Nanobody variants against a glutaredoxin family protein from Ignavibacteriota

Target sequence: MENITVYSTTWCGDCRRTKRFLNDRGISFEEIDIDQDPASAQRVIDWSGGRRVIPTIKIDCESKPAAVILHNPPLAALAEVLGL

Starting nanobody, numbered sequentially along the chain: QVQLQESGGGLVQAGGSLRLSCAASGHTSSLYPIGWFRQAPGKEREFVGAIDLDDNYISYADSVKDRFTISRDNAKNTVYLEMNNLKPEDTAVYYCAAVDRRLHPDGGVGEFDYWGQGTQVTVSS

Predicted starting complex, target first:
Amino acid sequence: MENITVYSTTWCGDCRRTKRFLNDRGISFEEIDIDQDPASAQRVIDWSGGRRVIPTIKIDCESKPAAVILHNPPLAALAEVLGL
Amino acid sequence: QVQLQESGGGLVQAGGSLRLSCAASGHTSSLYPIGWFRQAPGKEREFVGAIDLDDNYISYADSVKDRFTISRDNAKNTVYLEMNNLKPEDTAVYYCAAVDRRLHPDGGVGEFDYWGQGTQVTVSS
Repeated sequence: MENITVYSTTWCGDCRRTKRFLNDRGISFEEIDIDQDPASAQRVIDWSGGRRVIPTIKIDCESKPAAVILHNPPLAALAEVLGL
Repeated sequence: QVQLQESGGGLVQAGGSLRLSCAASGHTSSLYPIGWFRQAPGKEREFVGAIDLDDNYISYADSVKDRFTISRDNAKNTVYLEMNNLKPEDTAVYYCAAVDRRLHPDGGVGEFDYWGQGTQVTVSS
């Protein structure tokens, strides 16, 4: 089972396209607005090595010890990671 | 060379209306989204609303949804914030901001590149 979290802002065009891609394929995800959550914003910055990259997509898989973190991935790359 | 200039601020009674303007100049064809932020004394700057001129999508903070409207003048590189039913809690300096897509060829932009000087809105009770 995978748990997907999308770190986004309300004004982010790339975030809208990514969420549409997931919704069109019936994939559930949690959404965190980093403009309203400073701790999550800092995690996004830390994961990227210093940039506030959105969307940032965290994928937790029960069978894996560590989450996969994607930084505004091309939709084809996101599809590959999700086995689509 | 990109400049953003806000206008239209002022003093208004609670329940009243104001329209703010953000005029963009310079290399403006790559500026999207363009949006509004505000900062009240002693508080962090907060998002108000933005228009993404690439797809005309408009987003608003929950606190101003249903009272504020963002629009643009297709001819003038100008974005407006119409503020209705104003409340004392709307008192703040309002800033226009824009993302310059030329600075971010791979996208993923989580911050605005250009900021105006701000315009004061004061709502009296």

All structures and binding changes here are computed from modelled interfaces rather than measured.

Variant 1. If N56->G, P105->Y and V109->P were made, predicted binding would be severely compromised. N56 in CDR2 and P105 in CDR3 have no steady target contact, and V109 in CDR3 only grazes target W11, R52 and I54. The variant has no reliable pose. Moving a proline may reshape CDR3, but the substitutions cannot be judged separately.

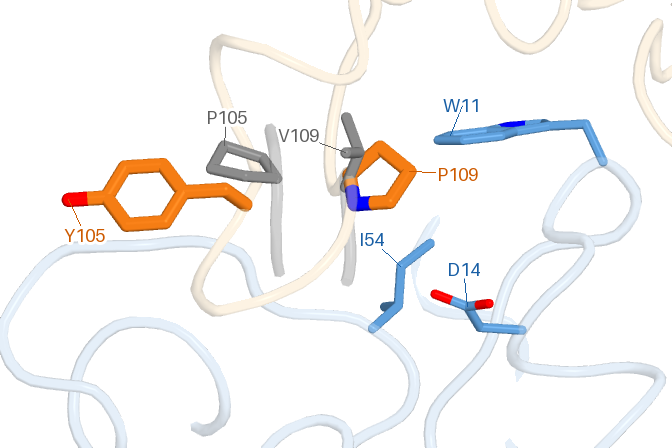
V109->P and P105->Y with target W11, D14 and I54, showing old side chains in gray, new ones in orange and target residues in blue. Throughout, dashed lines are the polar contacts of just the one model drawn; only those that persist from model to model count as bonds in the text.

Variant 2. For the G108->W, G110->F, F112->L variant, we'd expect much weaker binding than the starting design's. These CDR3 glycines use their backbones to form hydrogen bonds, G108 with target D14 and I54, and G110 with target R52, while F112 packs against target W11. The model cannot place the variant with confidence. Large rings may crowd a loop that lies this close to the target.

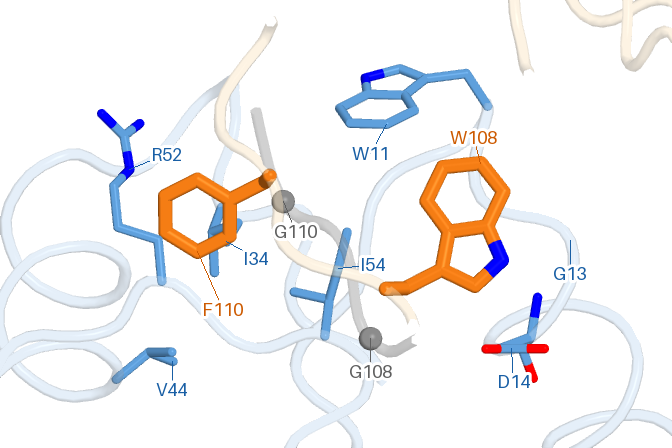
G108->W and G110->F with target residues including W11, D14, R52 and I54.

Variant 3. The S59->D, R101->W, D106->E variant is expected to bind far more weakly than the starting design. S59 in CDR2 rests against target T10 and hydrogen-bonds to its backbone. In CDR3, R101 sits near the like-charged target R17, and the D106 backbone bonds to target N72. No convincing pose emerges, so any relief of charge repulsion appears to be outweighed.

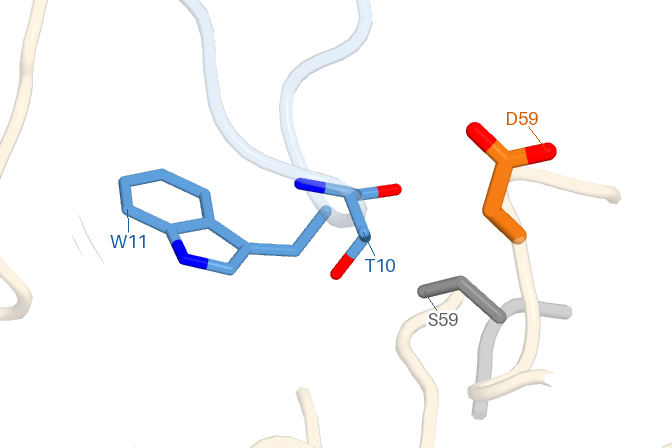
S59->D with target T10 and W11.

Variant 4. Together, Y57->F, E111->K and F112->K are predicted to be very unfavorable for binding. Y57 in CDR2 lies against target R16, E111 in CDR3 against target R52, and F112 against target W11. The variant finds no dependable pose. Plausibly, K111 repels the arginine and K112 is a poor replacement for an aromatic partner to the tryptophan.

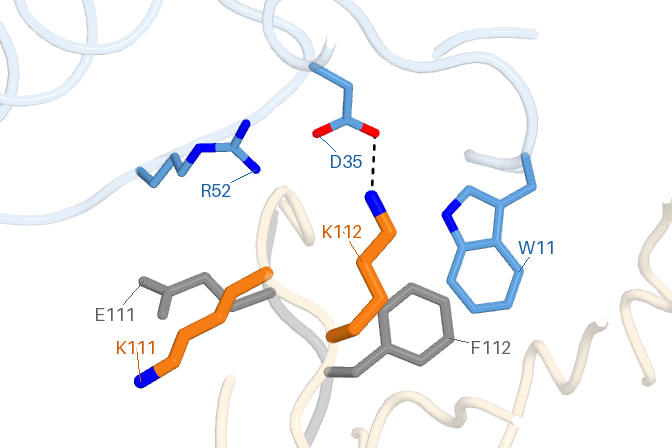
F112->K and E111->K with target W11, D35 and R52.

Variant 5. If F112->H were made alone, modelled binding would suffer greatly. Histidine keeps a ring where phenylalanine meets target W11, yet the pose becomes uncertain. Its ring is smaller and more polar, which suggests that this site needs a sizeable hydrophobic face.

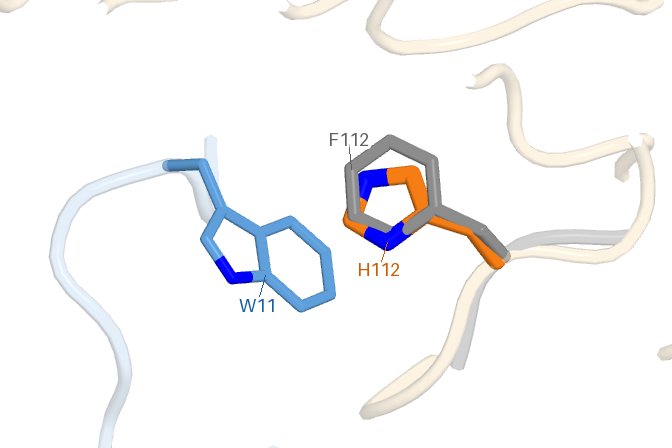
F112->H with target W11.

Variant 6. For the V109->L variant, we'd expect weaker binding than the starting design's. Where valine makes only glancing contacts, leucine packs against target W11 and forms a backbone hydrogen bond with target I54. However, binder G108 loses its bonds to target D14 and I54, and binder S59 loses its packing on target T10. The loop seems to slip, giving up more than it gains.

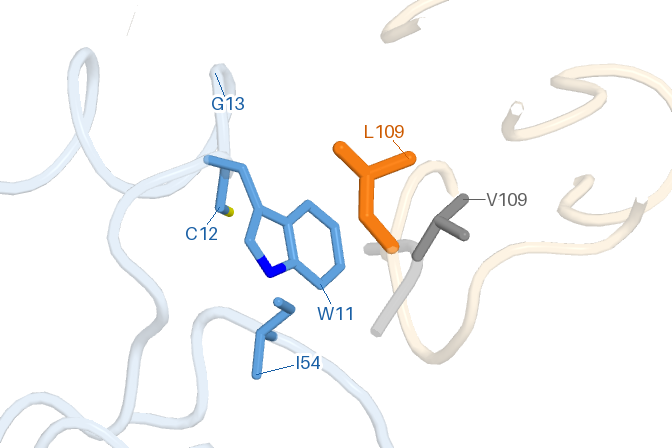
V109->L with target W11, C12, G13 and I54.

Variant 7. The G110->E variant is predicted to bind more weakly than the starting design. Glutamate packs against target R51 and R52 and forms a salt bridge with R51, while binder V109 settles against target W11. The backbone-to-backbone bond with target R52 goes, though the residue's backbone still bonds to that arginine. Binder G108 again loses its hydrogen bonds, and S59 its packing. Matching charges apparently cannot make up for disturbed backbone pairing.

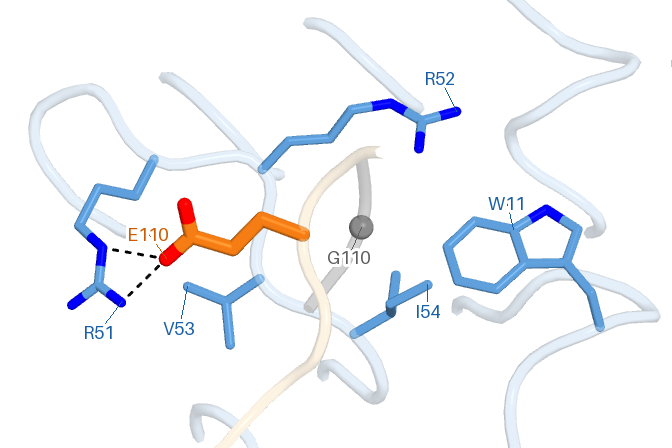
G110->E with target W11, R51, R52, V53 and I54.

Variant 8. G110->I is predicted to be strongly unfavorable for binding. Glycine's backbone bonding to target R52 gives way to no reliable pose at all. A side chain that branches right beside the backbone is probably hard to fit here.

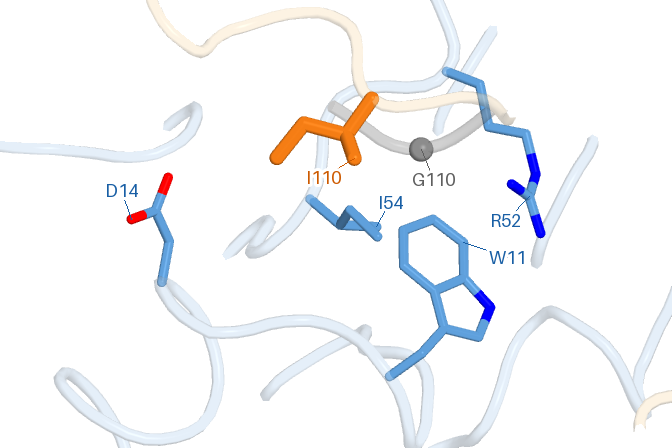
G110->I with target W11, D14, R52 and I54.

Variant 9. If G108->R were made in the starting design, predicted binding would be compromised. Arginine packs against target V53, but glycine's hydrogen bonds to target D14 and I54 disappear, as does the backbone pairing of binder G110 with target R52. In this setting, the long side chain seems to pull CDR3 out of alignment.

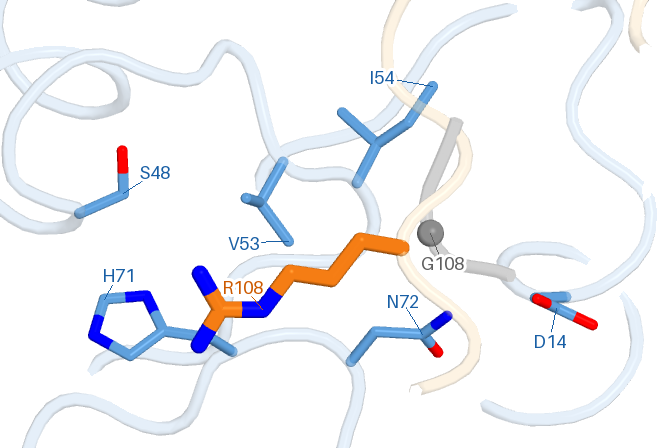
G108->R with target residues including D14, V53, I54 and N72.

Variant 10. For the G110->S variant, we'd expect weaker binding than the starting design's. Serine contacts target R52 and I54, and its hydroxyl bonds to the R52 backbone, but this replaces the bonds made by glycine's own backbone. Even a small side chain appears to spoil the close approach.

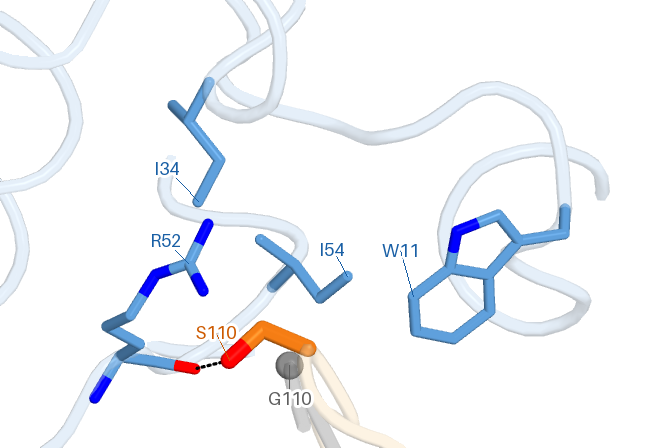
G110->S with target W11, I34, R52 and I54.

Variant 11. The D52->T variant is expected to show weaker binding than the starting design. D52 in CDR2 forms a salt bridge with R16 on a target helix. Threonine packs against target W11 instead, as does binder P33. The added packing seems to be worth less than the lost charge pair.

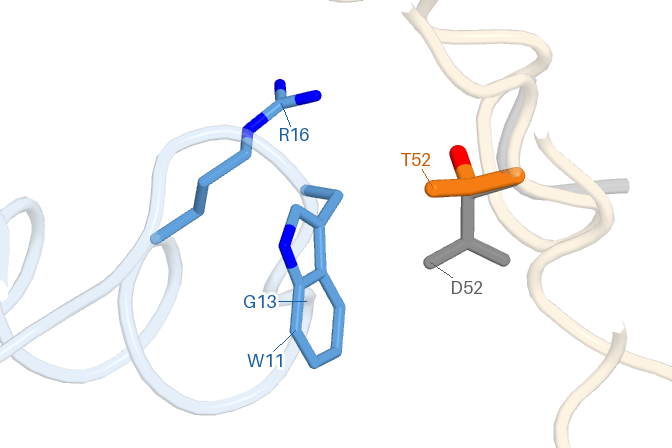
D52->T with target W11, G13 and R16.

Variant 12. The combination of Y57->F, G110->L and E111->G is predicted to be highly unfavorable for binding. It changes the ring that lies on target R16 and the CDR3 residues that hold target R52, and the model gives no trustworthy pose. Bulk at position 110 is a likely contributor, though it is not isolated here.

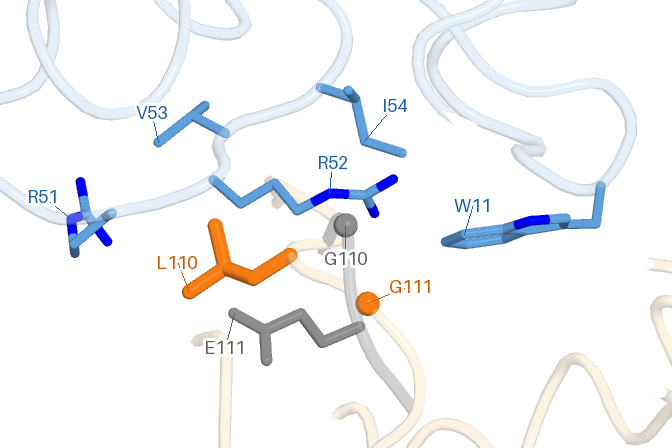
G110->L and E111->G with target W11, R51, R52, V53 and I54.

Variant 13. If P33->G, S59->G and G107->M were made, modelled binding would improve. Position 33 in CDR1 still only brushes target W11. G59 gives up serine's hydrogen bond to target T10 and sits loosely by T10 and W11. In CDR3, position 107 trades faint contact with target D14 and N72 for faint contact with V53 and N72. The gains come elsewhere as the pose shifts: binder F47 packs against target D35, binder A50 against target W11, and binder D52 bonds to the backbone of target G13. Smaller residues may let the nanobody reseat, but no single substitution can be credited. All three carry forward as the best design so far.

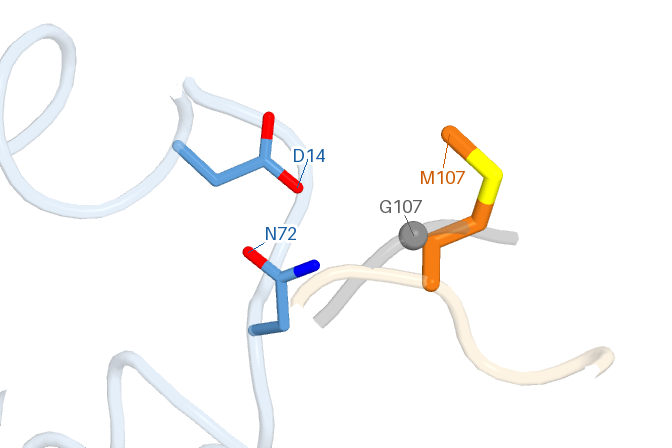
G107->M with target D14 and N72.

Variant 14. For G108->R on this new background, we'd expect stronger binding than that of the best design so far. Arginine now keeps the backbone bond with target I54 and packs against target C12 and D14, where the acidic aspartate may suit its charge. Binder D52, A61 and V109 gain packing against target W11, Q36 and R52, respectively. The contrast with variant 9 suggests that the shifted pose accommodates arginine without breaking the backbone pairing. The substitution carries forward.

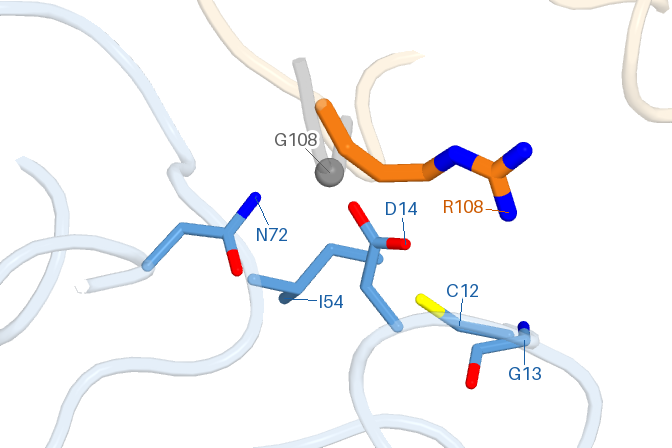
G108->R with target C12, G13, D14, I54 and N72.

Variant 15. The G59->L variant is expected to bind far more weakly than the best design so far. Glycine lies lightly against target T10 and W11, and with leucine there is no credible pose. The reseated CDR2 probably leaves too little room for it.

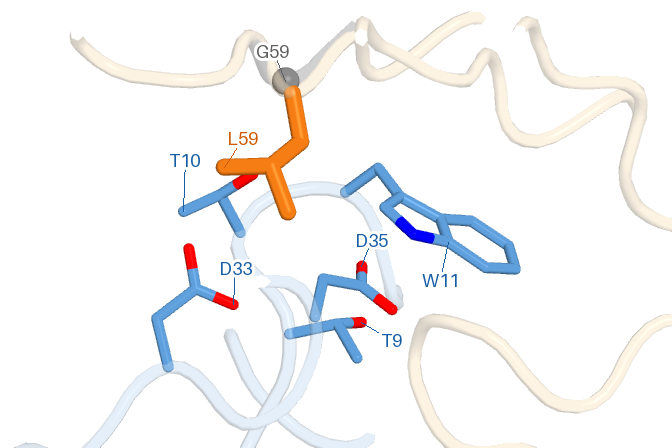
G59->L laid onto the earlier design's pose, with target T9, T10, W11, D33 and D35.

Variant 16. Together, G59->S, D106->R and G110->A are predicted to be much less favorable for binding than the best design so far. Serine packs against and hydrogen-bonds to target T10 and W11. Position 106 has no steady contact before or after, and alanine keeps the backbone bonds to target R52 while adding packing on target I54. Only the contact between binder A61 and target Q36 is lost, so the contacts do not explain a drop this large.

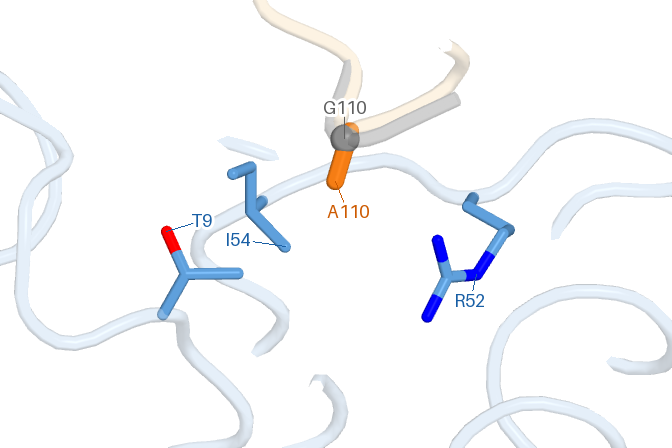
G110->A with target T9, R52 and I54.

Variant 17. If A50->H, G59->S and V99->M were made in the best design so far, predicted binding would be badly compromised. A50 in CDR2 packs against target W11, which G59 and CDR3 residue V99 also skim. The variant cannot be placed reliably. Each substitution adds volume around the same tryptophan, so crowding is a reasonable guess.

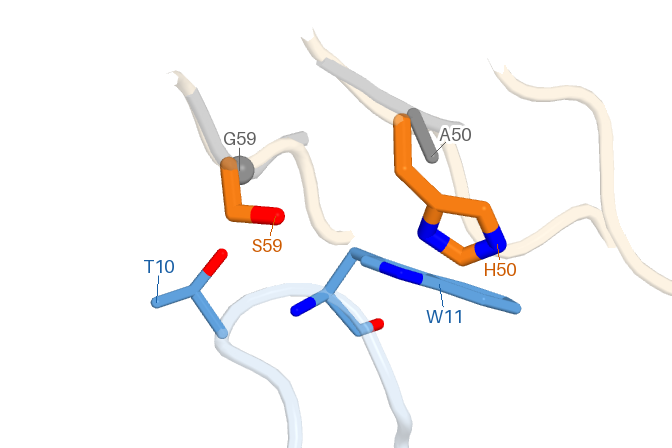
A50->H and G59->S laid onto the earlier design's pose, with target T10 and W11.

Variant 18. For the G110->L variant, we'd expect much weaker binding than that of the best design so far. Leucine packs against target T9, W11, R52 and I54 and keeps the backbone pairing with R52, while binder V109 reaches target R51. But glycine's additional bond to R52 goes, and binder framework residues F47 and A61 lose their packing on target W11 and Q36. Leucine may act as a wedge that lifts the framework away.

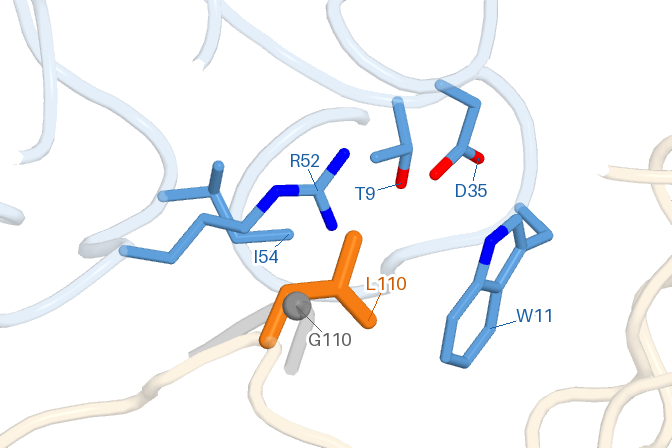
G110->L with target T9, W11, D35, R52 and I54.

The best design overall is variant 14, carrying P33->G, S59->G, G107->M and G108->R. It is predicted to bind much more strongly than the starting nanobody, with moderate confidence in the modelled interface.

Final sequence: QVQLQESGGGLVQAGGSLRLSCAASGHTSSLYGIGWFRQAPGKEREFVGAIDLDDNYIGYADSVKDRFTISRDNAKNTVYLEMNNLKPEDTAVYYCAAVDRRLHPDMRVGEFDYWGQGTQVTVSS

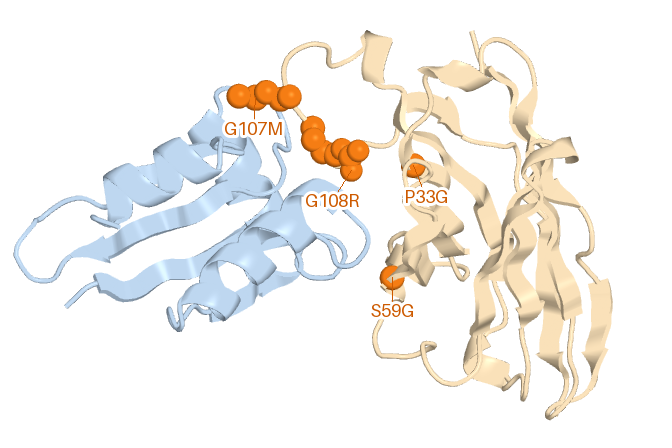
The final complex, with the target in pale blue, the binder in pale orange and side chains that differ from the start as orange spheres.

The predictions favor a binder that encloses target W11, here with Y32, F47, A50, D52, Y57 and F112. Position 112 does best with phenylalanine among the residues tried, and positions 50 and 59 appear to need small side chains. Target R16 suits acidic partners, with salt bridges from binder D52 and D55 and packing from Y57. Binder framework residues F47, A61 and D62 extend the interface to target D35 and Q36.

Along the target's R51 to I54 loop, the predictions favor close backbone pairing with CDR3: binder position 108 with target I54, and G110 with target R52, flanked by M107, V109 and E111. Glycine outperforms every replacement tried at 110, while arginine helps at 108 only in the shifted pose, where that pairing survives. The predictions disfavor removing the charge at binder position 52, crowding target W11, and adding side-chain contacts at the expense of the CDR3 backbone's hydrogen bonds.